Reshaping a minibinder for a lasso peptide biosynthesis B2 protein

The starting design is a 63-residue minibinder with three helices, which lies across several strands of its target and reaches the neighboring helices. That target is a lasso peptide biosynthesis B2 protein from Sphingomonadales, possibly just one domain of it. Every structure and binding effect here is computed rather than measured.

Target sequence: MHVSRITILQYILMVPLTEIGIRVWGLKMTWRMLNAIALPASRQLEAAETEVKSHLSGLKRARRIMPIKGKCLARSLVFWWQLERRGLHATLNIGVRKKKMFRAHAWLEYEGLVLNADQQVREKYKSIAEFHQPKDMT

Starting design: SEESKEKLLKFLEEFGDFDKFVEALQKIFKLEEEGNVDKLTPKQKELKDAYDDFVRNNPAFQQ

The predicted pose of the binder on its target:
């Protein structure tokens, strides 16, 4: 179960850039700019779920070494961007909760599997947006 | 219930940042705790109304 070294490098570079973009231009403009970038992607021959899990592992590895770590939204956007470029259709979720403090969180789900969050995220957060396709964010 | 989610999402998009969105709601909650709901700006009242509508229409989101 492998993602290419180029893919890991893409996560290391794109997550910090996306974090900066969200802070400077906001969510929608940053997403439009991500979709305008055509970066090389390796062709995968693995089963779709296996490929999705390999990308999750690659993102986790990239996070350990990247100089500027993105927040959950930036990481989720880059993760979603990488999967969508390969025809792997995950759902981007934005949710909120209020216990002691009001919180917002973003995560991906693929065919019922929570990817980059605790599996209990659905119990802790109420979804306010579910983007099933890139165009849903316009 | 989708309409209430969409209203709240539009505020999130308008802020462009989770931190700003959370901060705006936390300021409103603080004013409510202090008994100062009459001091909300019109924009804060719109956000409060959108949040309250979301809570009413989403029973799993209980406080």
């Amino acid at each position: 179960m492998h993602v290419s070294r180029i893919t890991i490098l893409q996560y290391i570079l794109m997550v910090p850039l996306t974090e900066i973009g969200i802070r400077v231009w906001g969510l929608k403009m940053t997403w439009r700019m991500l979709n305008a970038i055509a970066l090389p992607a390796s062709r995968q021959l693995e089963a779709a779920e296996t490929e999705v899990k390999s990308h999750l592992s690659g993102l986790k590895r990239a996070r350990r070494i990247m100089p500027i770590k993105g927040k959950c939204l930036a990481r989720s956007l880059v993760f979603w961007w990488q999967l969508e470029r390969r025809g792997l259709h995950a759902t981007l979720n934005i949710g909120v909760r209020k216990k002691k403090m009001f919180r917002a969180h973003a995560w991906l789900e693929y065919e019922g599997l929570v990817l980059n969050a605790d599996q209990q995220v659905r119990e802790k957060y109420k979804s306010i947006a579910e983007f099933h396709q890139p165009k849903d964010m316009t | 219930s989708e309409e209430s989610k969409e209203k709240l999402l539009k505020f999130l998009e308008e802020f462009g940042d989770f931190d700003k969105f959370v901060e705006a709601l936390q300021k409103i909650f603080k004013l409510e705790e202090e008994g100062n709901v009459d001091k909300l700006t019109p924009k804060q009242k719109e956000l409060k109304d959108a949040y309250d509508d979301f809570v009413r229409n989403n029973p799993a989101f209980q406080q």

The binder's second helix sets Phe18 against target Leu73, Ala104 and their neighbors, and gathers several side chains around target Phe102. The first helix meets target Ile128 and Lys28, while the third helix and the loop after it cover target Val96 and Lys126. Each round makes one or more swaps in the binder and is compared with the best design so far, called the reference.

Round 1. The binder takes arginine in place of Lys5, tyrosine in place of Leu12 and isoleucine in place of Phe21. The old residues touch target Ile128, Ile94 and Phe102, respectively. This variant comes out far behind in the prediction. It has no reliable placement on the target, and the effects of the three swaps cannot be separated.

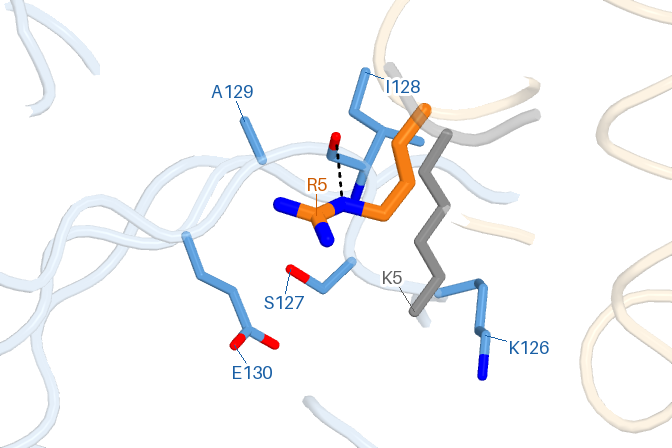
Arginine in place of binder Lys5 near target Lys126 and Ile128, with the old side chain gray, the new one orange and target residues blue. Throughout, dashed lines are the polar contacts of just the one model drawn; the text goes by what most predictions agree on, which may be fewer bonds.

Round 2. Leucine goes in place of Phe54, a third-helix residue resting against target Val96, Lys126 and Ile128. The swap is predicted to weaken binding. Leucine keeps only the contact with target Lys126, so it is probably too small to span the hydrophobic strand surface that the ring covers.

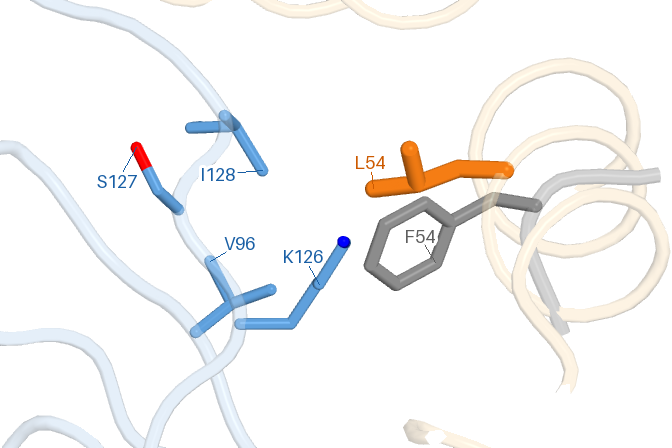
Leucine in place of binder Phe54, with target Val96, Lys126 and Ile128.

Round 3. Glutamate in place of Lys5 reverses a charge on the first helix, where lysine touches target Ile128 and sits near the positive target Lys126. Predicted binding is essentially unchanged, and the reference stays. Glutamate forms a salt bridge with target Lys126, but binder Asn58 loses its contact with that lysine, which may offset the gain.

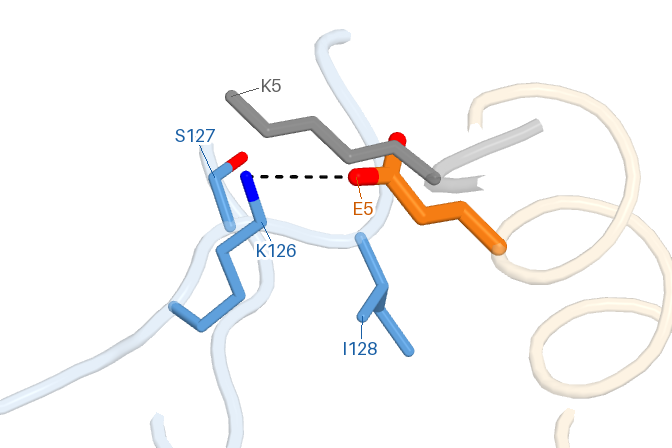
Glutamate in place of binder Lys5, beside target Lys126, Ser127 and Ile128.

Round 4. This round puts tryptophan in place of Asp19, asparagine in place of Gln26 and glutamate in place of Gln44. On the second helix, Asp19 forms a salt bridge with target Lys71 and Gln26 leans on target Phe102; Gln44, on the third, has no lasting target contact. Together the swaps are predicted to strengthen binding, and all three enter the reference. Asn26 touches target Met101 and Phe102 and hydrogen-bonds to the latter's backbone, while Trp19 only grazes target Lys71 and Glu44 finds no steady partner. The shorter amide's hydrogen bond is a plausible source of the gain, though no variant isolates it.

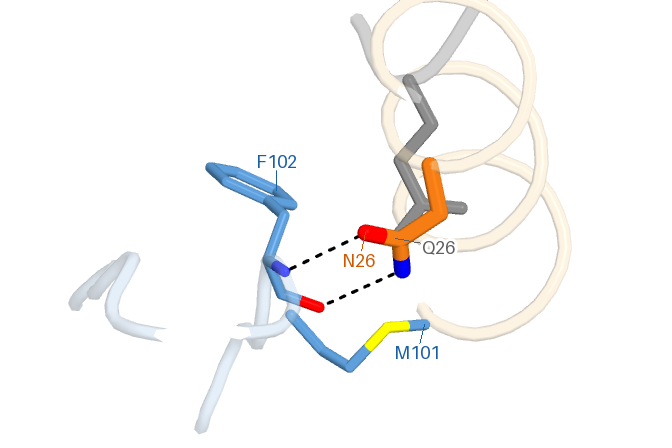
Asparagine in place of binder Gln26, with target Met101 and Phe102.

Round 5. The swaps are tyrosine in place of Lys5, threonine in place of Phe18 and tyrosine in place of Phe61. Lys5 touches target Ile128, Phe18 occupies the patch around target Leu73 and Ala104, and Phe61 covers target Val96, Arg97, Lys98 and Lys126. The result is expected to be a far weaker binder. No dependable complex emerges. Small, polar threonine may suit that largely nonpolar patch poorly, but either tyrosine could also contribute.

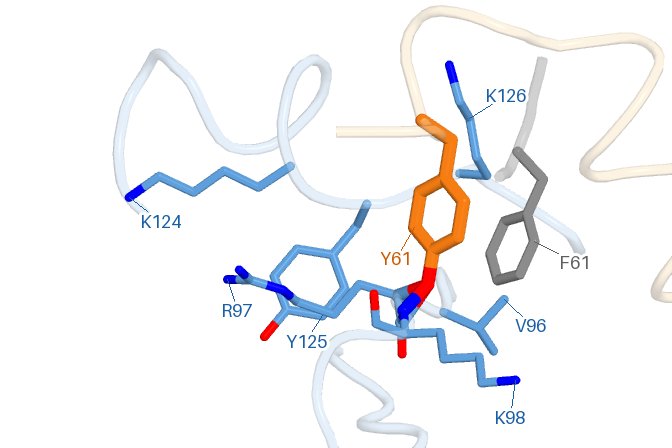
Tyrosine in place of binder Phe61, with target Val96, Arg97, Lys98 and Lys126.

Round 6. Proline goes in place of Asp17, in the loop just before the second helix. The aspartate makes a salt bridge with target Arg23 but also lies near the negative target Glu19. The variant comes out ahead in the prediction and becomes the reference. Proline nestles against target Ile22 and Arg23. Removing the charge repulsion probably helps, and proline's rigid ring may also steady the entry to the helix.

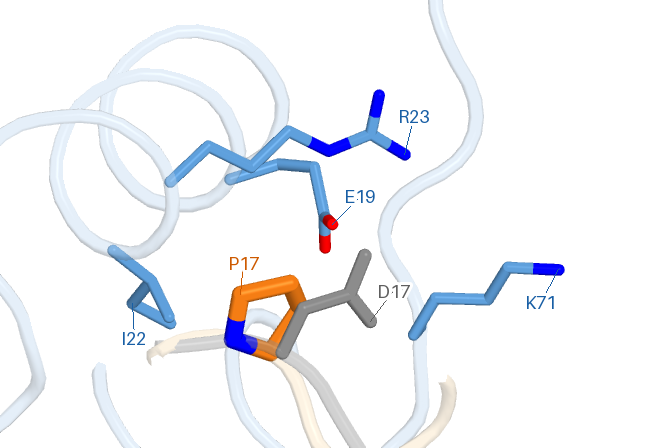
Proline in place of binder Asp17, among target Glu19, Ile22 and Arg23.

Round 7. The binder receives alanine in place of Pro17, glycine in place of Asn26 and valine in place of Glu33. Pro17 touches target Ile22 and Arg23, Asn26 bonds to the backbone of target Phe102, and Glu33 has no regular target partner. These swaps are predicted to diminish binding sharply. The variant cannot be positioned with confidence. Glycine has no side chain to supply the hydrogen bond and tends to loosen helices, which is one possible cause among several.

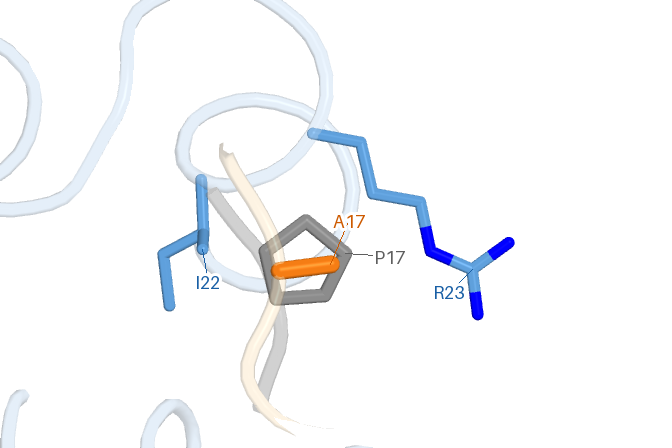
Alanine in place of binder Pro17, overlaid on the reference pose beside target Ile22 and Arg23.

Round 8. The only swap is leucine in place of Phe21, a second-helix residue that meets target Phe102. It falls far behind in the prediction. Leucine still touches the same target ring, so the contacts alone do not explain the drop. Packing between aromatic rings, or support for the binder's own core, may be what is lost.

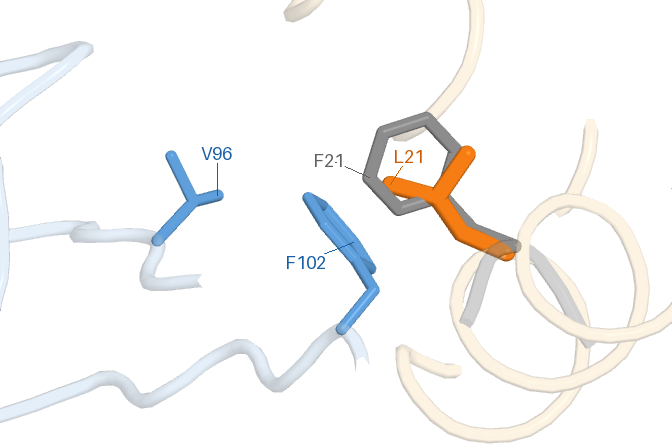
Leucine in place of binder Phe21, with target Val96 and Phe102.

Round 9. Leucine is tried in place of Phe61, whose ring extends from the binder's tail onto target Val96, Arg97, Lys98 and Lys126. A much weaker binder is expected. Of those partners, leucine retains only target Lys126, and new contacts elsewhere, including binder Leu9 against target Phe131, do not compensate. A broad, flat ring seems better able to cover the valine and the hydrocarbon stems of the charged side chains.

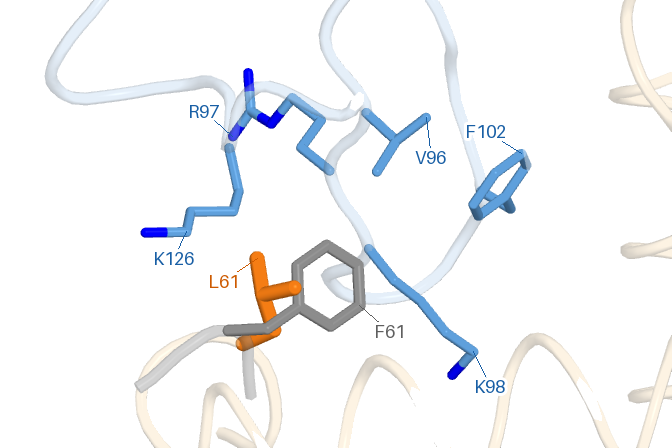
Leucine in place of binder Phe61, with target Val96, Arg97, Lys98 and Lys126.

Round 10. Tyrosine in place of Phe18 adds a hydroxyl to a ring that contacts target Cys72, Leu73, Ile94, Ala104, His105 and Ala106. This is predicted to weaken binding. Tyrosine picks up target Lys71 but gives up target Ile94, His105 and Ala106, and binder Pro17 parts from target Ile22. The ring probably shifts because this mostly nonpolar site cannot accommodate the hydroxyl.

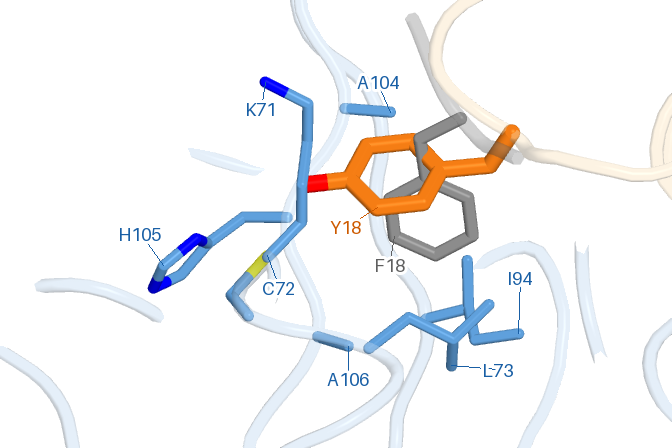
Tyrosine in place of binder Phe18, with target Lys71, Leu73, Ile94 and Ala104.

Round 11. This variant has methionine in place of Phe18 and tryptophan in place of both Asn26 and Phe61. The old residues sit at the target's Leu73 patch, its Met101 and Phe102, and its Val96 strand, respectively. The prediction puts it far behind the reference. No trustworthy binding arrangement is found. Two bulky tryptophans could crowd the interface, and methionine's own effect remains unknown.

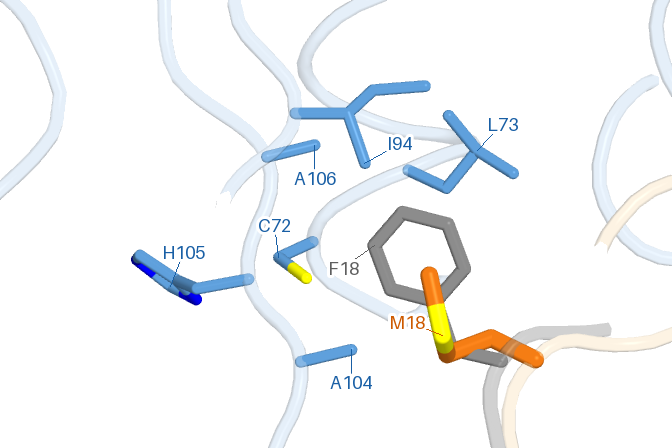
Methionine in place of binder Phe18, overlaid on the reference pose with target Leu73, Ile94 and Ala104.

Round 12. Isoleucine goes in place of Leu8, a first-helix residue that only brushes target Ile128. The swap is predicted to diminish binding greatly. The binder's position becomes uncertain, which so marginal a contact does not explain. Isoleucine branches closer to the backbone than leucine and may disturb how the binder's helices fit together.

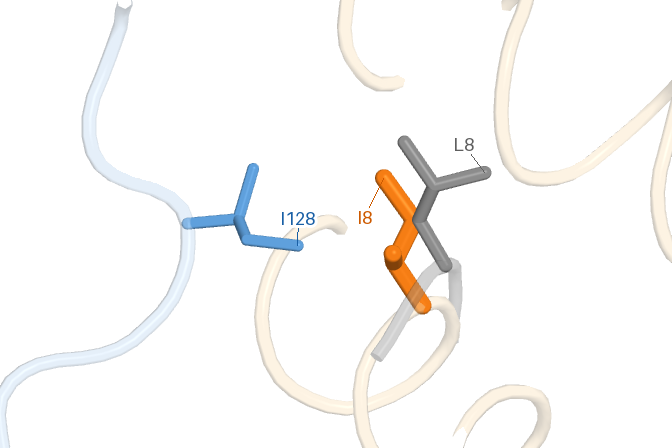
Isoleucine in place of binder Leu8, near target Ile128.

Round 13. The round combines tyrosine in place of Phe18, methionine in place of Val22 and histidine in place of Tyr51. Phe18 sits in the target's Leu73 patch, Val22 lies along target Phe102, Arg103 and Ala104, and Tyr51 reaches target Phe102 from the third helix. The combination is expected to be a far weaker binder. There is no reliable complex to inspect. Tyr18 is already unfavorable alone, and the other swaps may add to the cost by upsetting the packing around target Phe102.

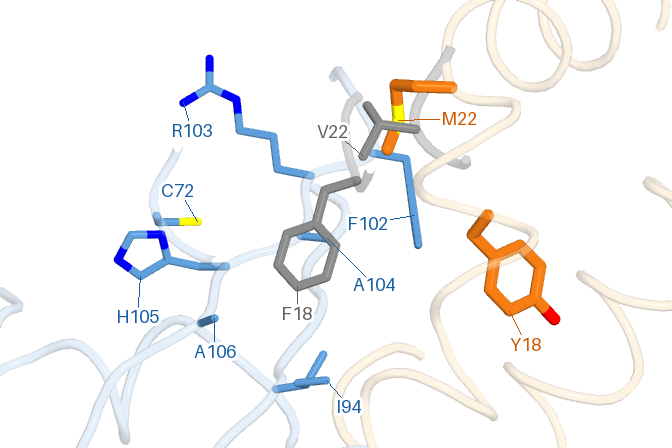
Tyrosine in place of binder Phe18 and methionine in place of Val22, overlaid on the reference pose with target Ile94, Phe102 and Ala104.

Round 14. Leucine goes in place of Phe18, whose partners are target Cys72, Leu73, Ile94, Ala104, His105 and Ala106. The swap is predicted to boost binding and joins the reference. Leucine touches only target Leu73, Ala104 and His105, but binder Leu12 regains target Ile94, and binder Lys5 hydrogen-bonds to the backbone of target Ser127. A more compact nonpolar side chain may let the first helix settle better against the target.

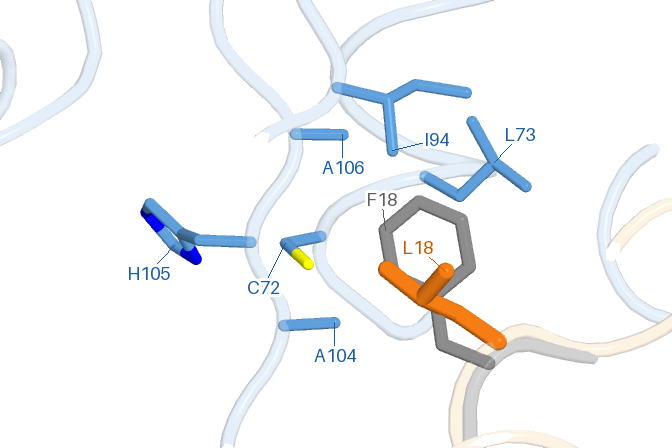
Leucine in place of binder Phe18, with target Leu73, Ile94, Ala104 and His105.

Round 15. The second helix takes alanine in place of Val22, glutamine in place of Leu25 and alanine in place of Phe29. All three old residues touch target Phe102, with Val22 also reaching target Arg103 and Ala104, and Phe29 target Lys98. The variant lands far behind in the prediction. The binder sits differently: Ala22 keeps only target Phe102, and Ala29 has no steady contact. Gln25 hydrogen-bonds to the backbone of target Phe102, but that apparently cannot replace the lost hydrophobic enclosure.

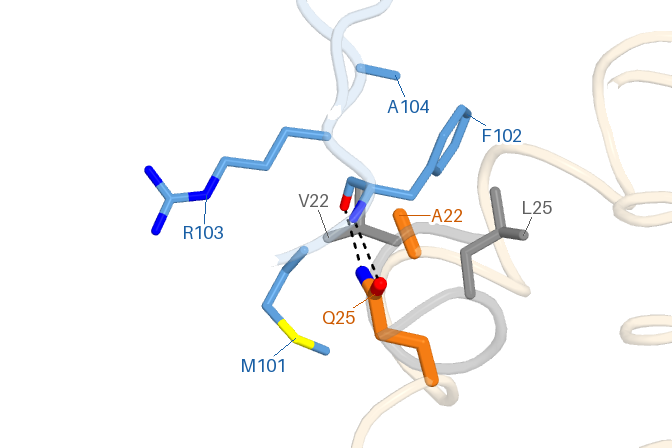
Alanine in place of binder Val22 and glutamine in place of Leu25, with target Met101 through Ala104.

Round 16. Here the swaps are valine in place of Glu13, tyrosine in place of Phe21 and aspartate in place of Asn58. Glu13 forms a salt bridge with target Lys28, Phe21 meets target Phe102, and Asn58 touches target Lys126. The set is predicted to weaken binding severely. Val13 loses its hold on the target, Tyr21 still meets target Phe102, and Asp58 gains a salt bridge with target Lys126. The missing bridge to target Lys28, or a hydroxyl within the hydrophobic cluster, could outweigh the new charge pair.

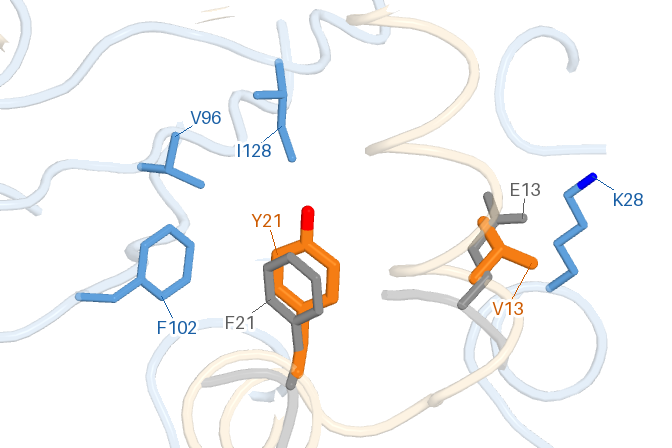
Tyrosine in place of binder Phe21 and valine in place of Glu13, with target Lys28 and Phe102.

Round 17. The binder gets alanine in place of Lys5, valine in place of Leu18 and leucine in place of Phe61. Lys5 engages target Ser127 and Ile128; Leu18 touches target Leu73, Ala104 and His105; Phe61 covers target Val96 through Lys98 and Lys126. This design is expected to be a much weaker binder. Ala5 loses the backbone hydrogen bond, Val18 no longer reaches target His105, and Leu61 keeps only target Lys126. Binder Leu8 and Tyr51 pick up target Ile128 and Lys98, respectively. Given round 9, Leu61 could account for much of the loss.

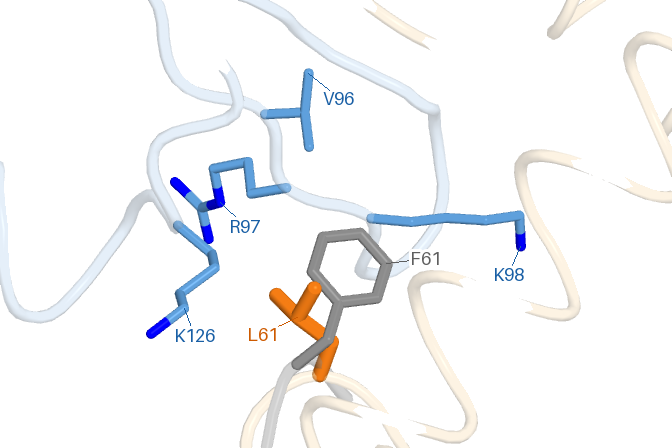
Leucine in place of binder Phe61, beside target Val96, Arg97, Lys98 and Lys126.

The best design overall is the reference from round 14, carrying Pro17, Leu18, Trp19, Asn26 and Glu44. It comes out far ahead of the starting design in the prediction, and its interface is modelled with confidence.

Final design: SEESKEKLLKFLEEFGPLWKFVEALNKIFKLEEEGNVDKLTPKEKELKDAYDDFVRNNPAFQQ

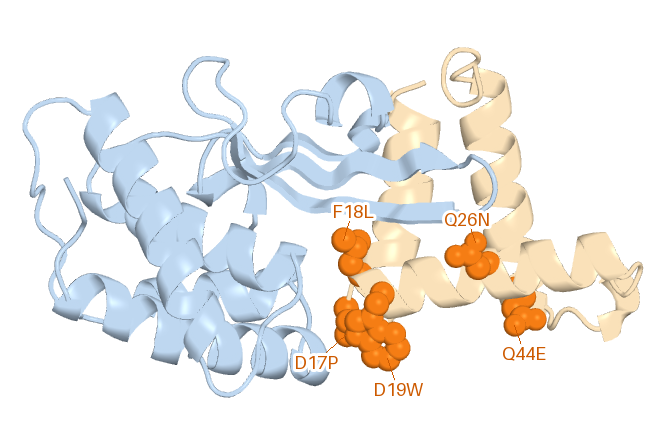
The whole final complex, with the target pale blue, the binder pale orange and side chains that differ from the start as orange spheres.

What the predictions favor against this target is a hydrophobic enclosure for its Phe102, built from binder Phe21, Val22, Leu25, Phe29 and Tyr51. They prefer phenylalanine to leucine at binder position 21, and also at positions 54 and 61, where the rings cover the strand surface around target Val96 and Lys126. The patch at target Leu73 and Ala104 differs: at binder position 18, leucine does better than phenylalanine, and tyrosine does worse.

Around these patches, the predictions favor proline over aspartate at binder position 17, near target Glu19. The best design also pairs Glu13 with target Lys28 and uses Lys5 and Asn26 to hydrogen-bond to the target's backbone, although the separate worth of these contacts is untested. They argue against stripping hydrophobic bulk from around target Phe102, counting on a new salt bridge to target Lys126 for a gain, or assuming that a swap as modest as isoleucine in place of binder Leu8 is harmless.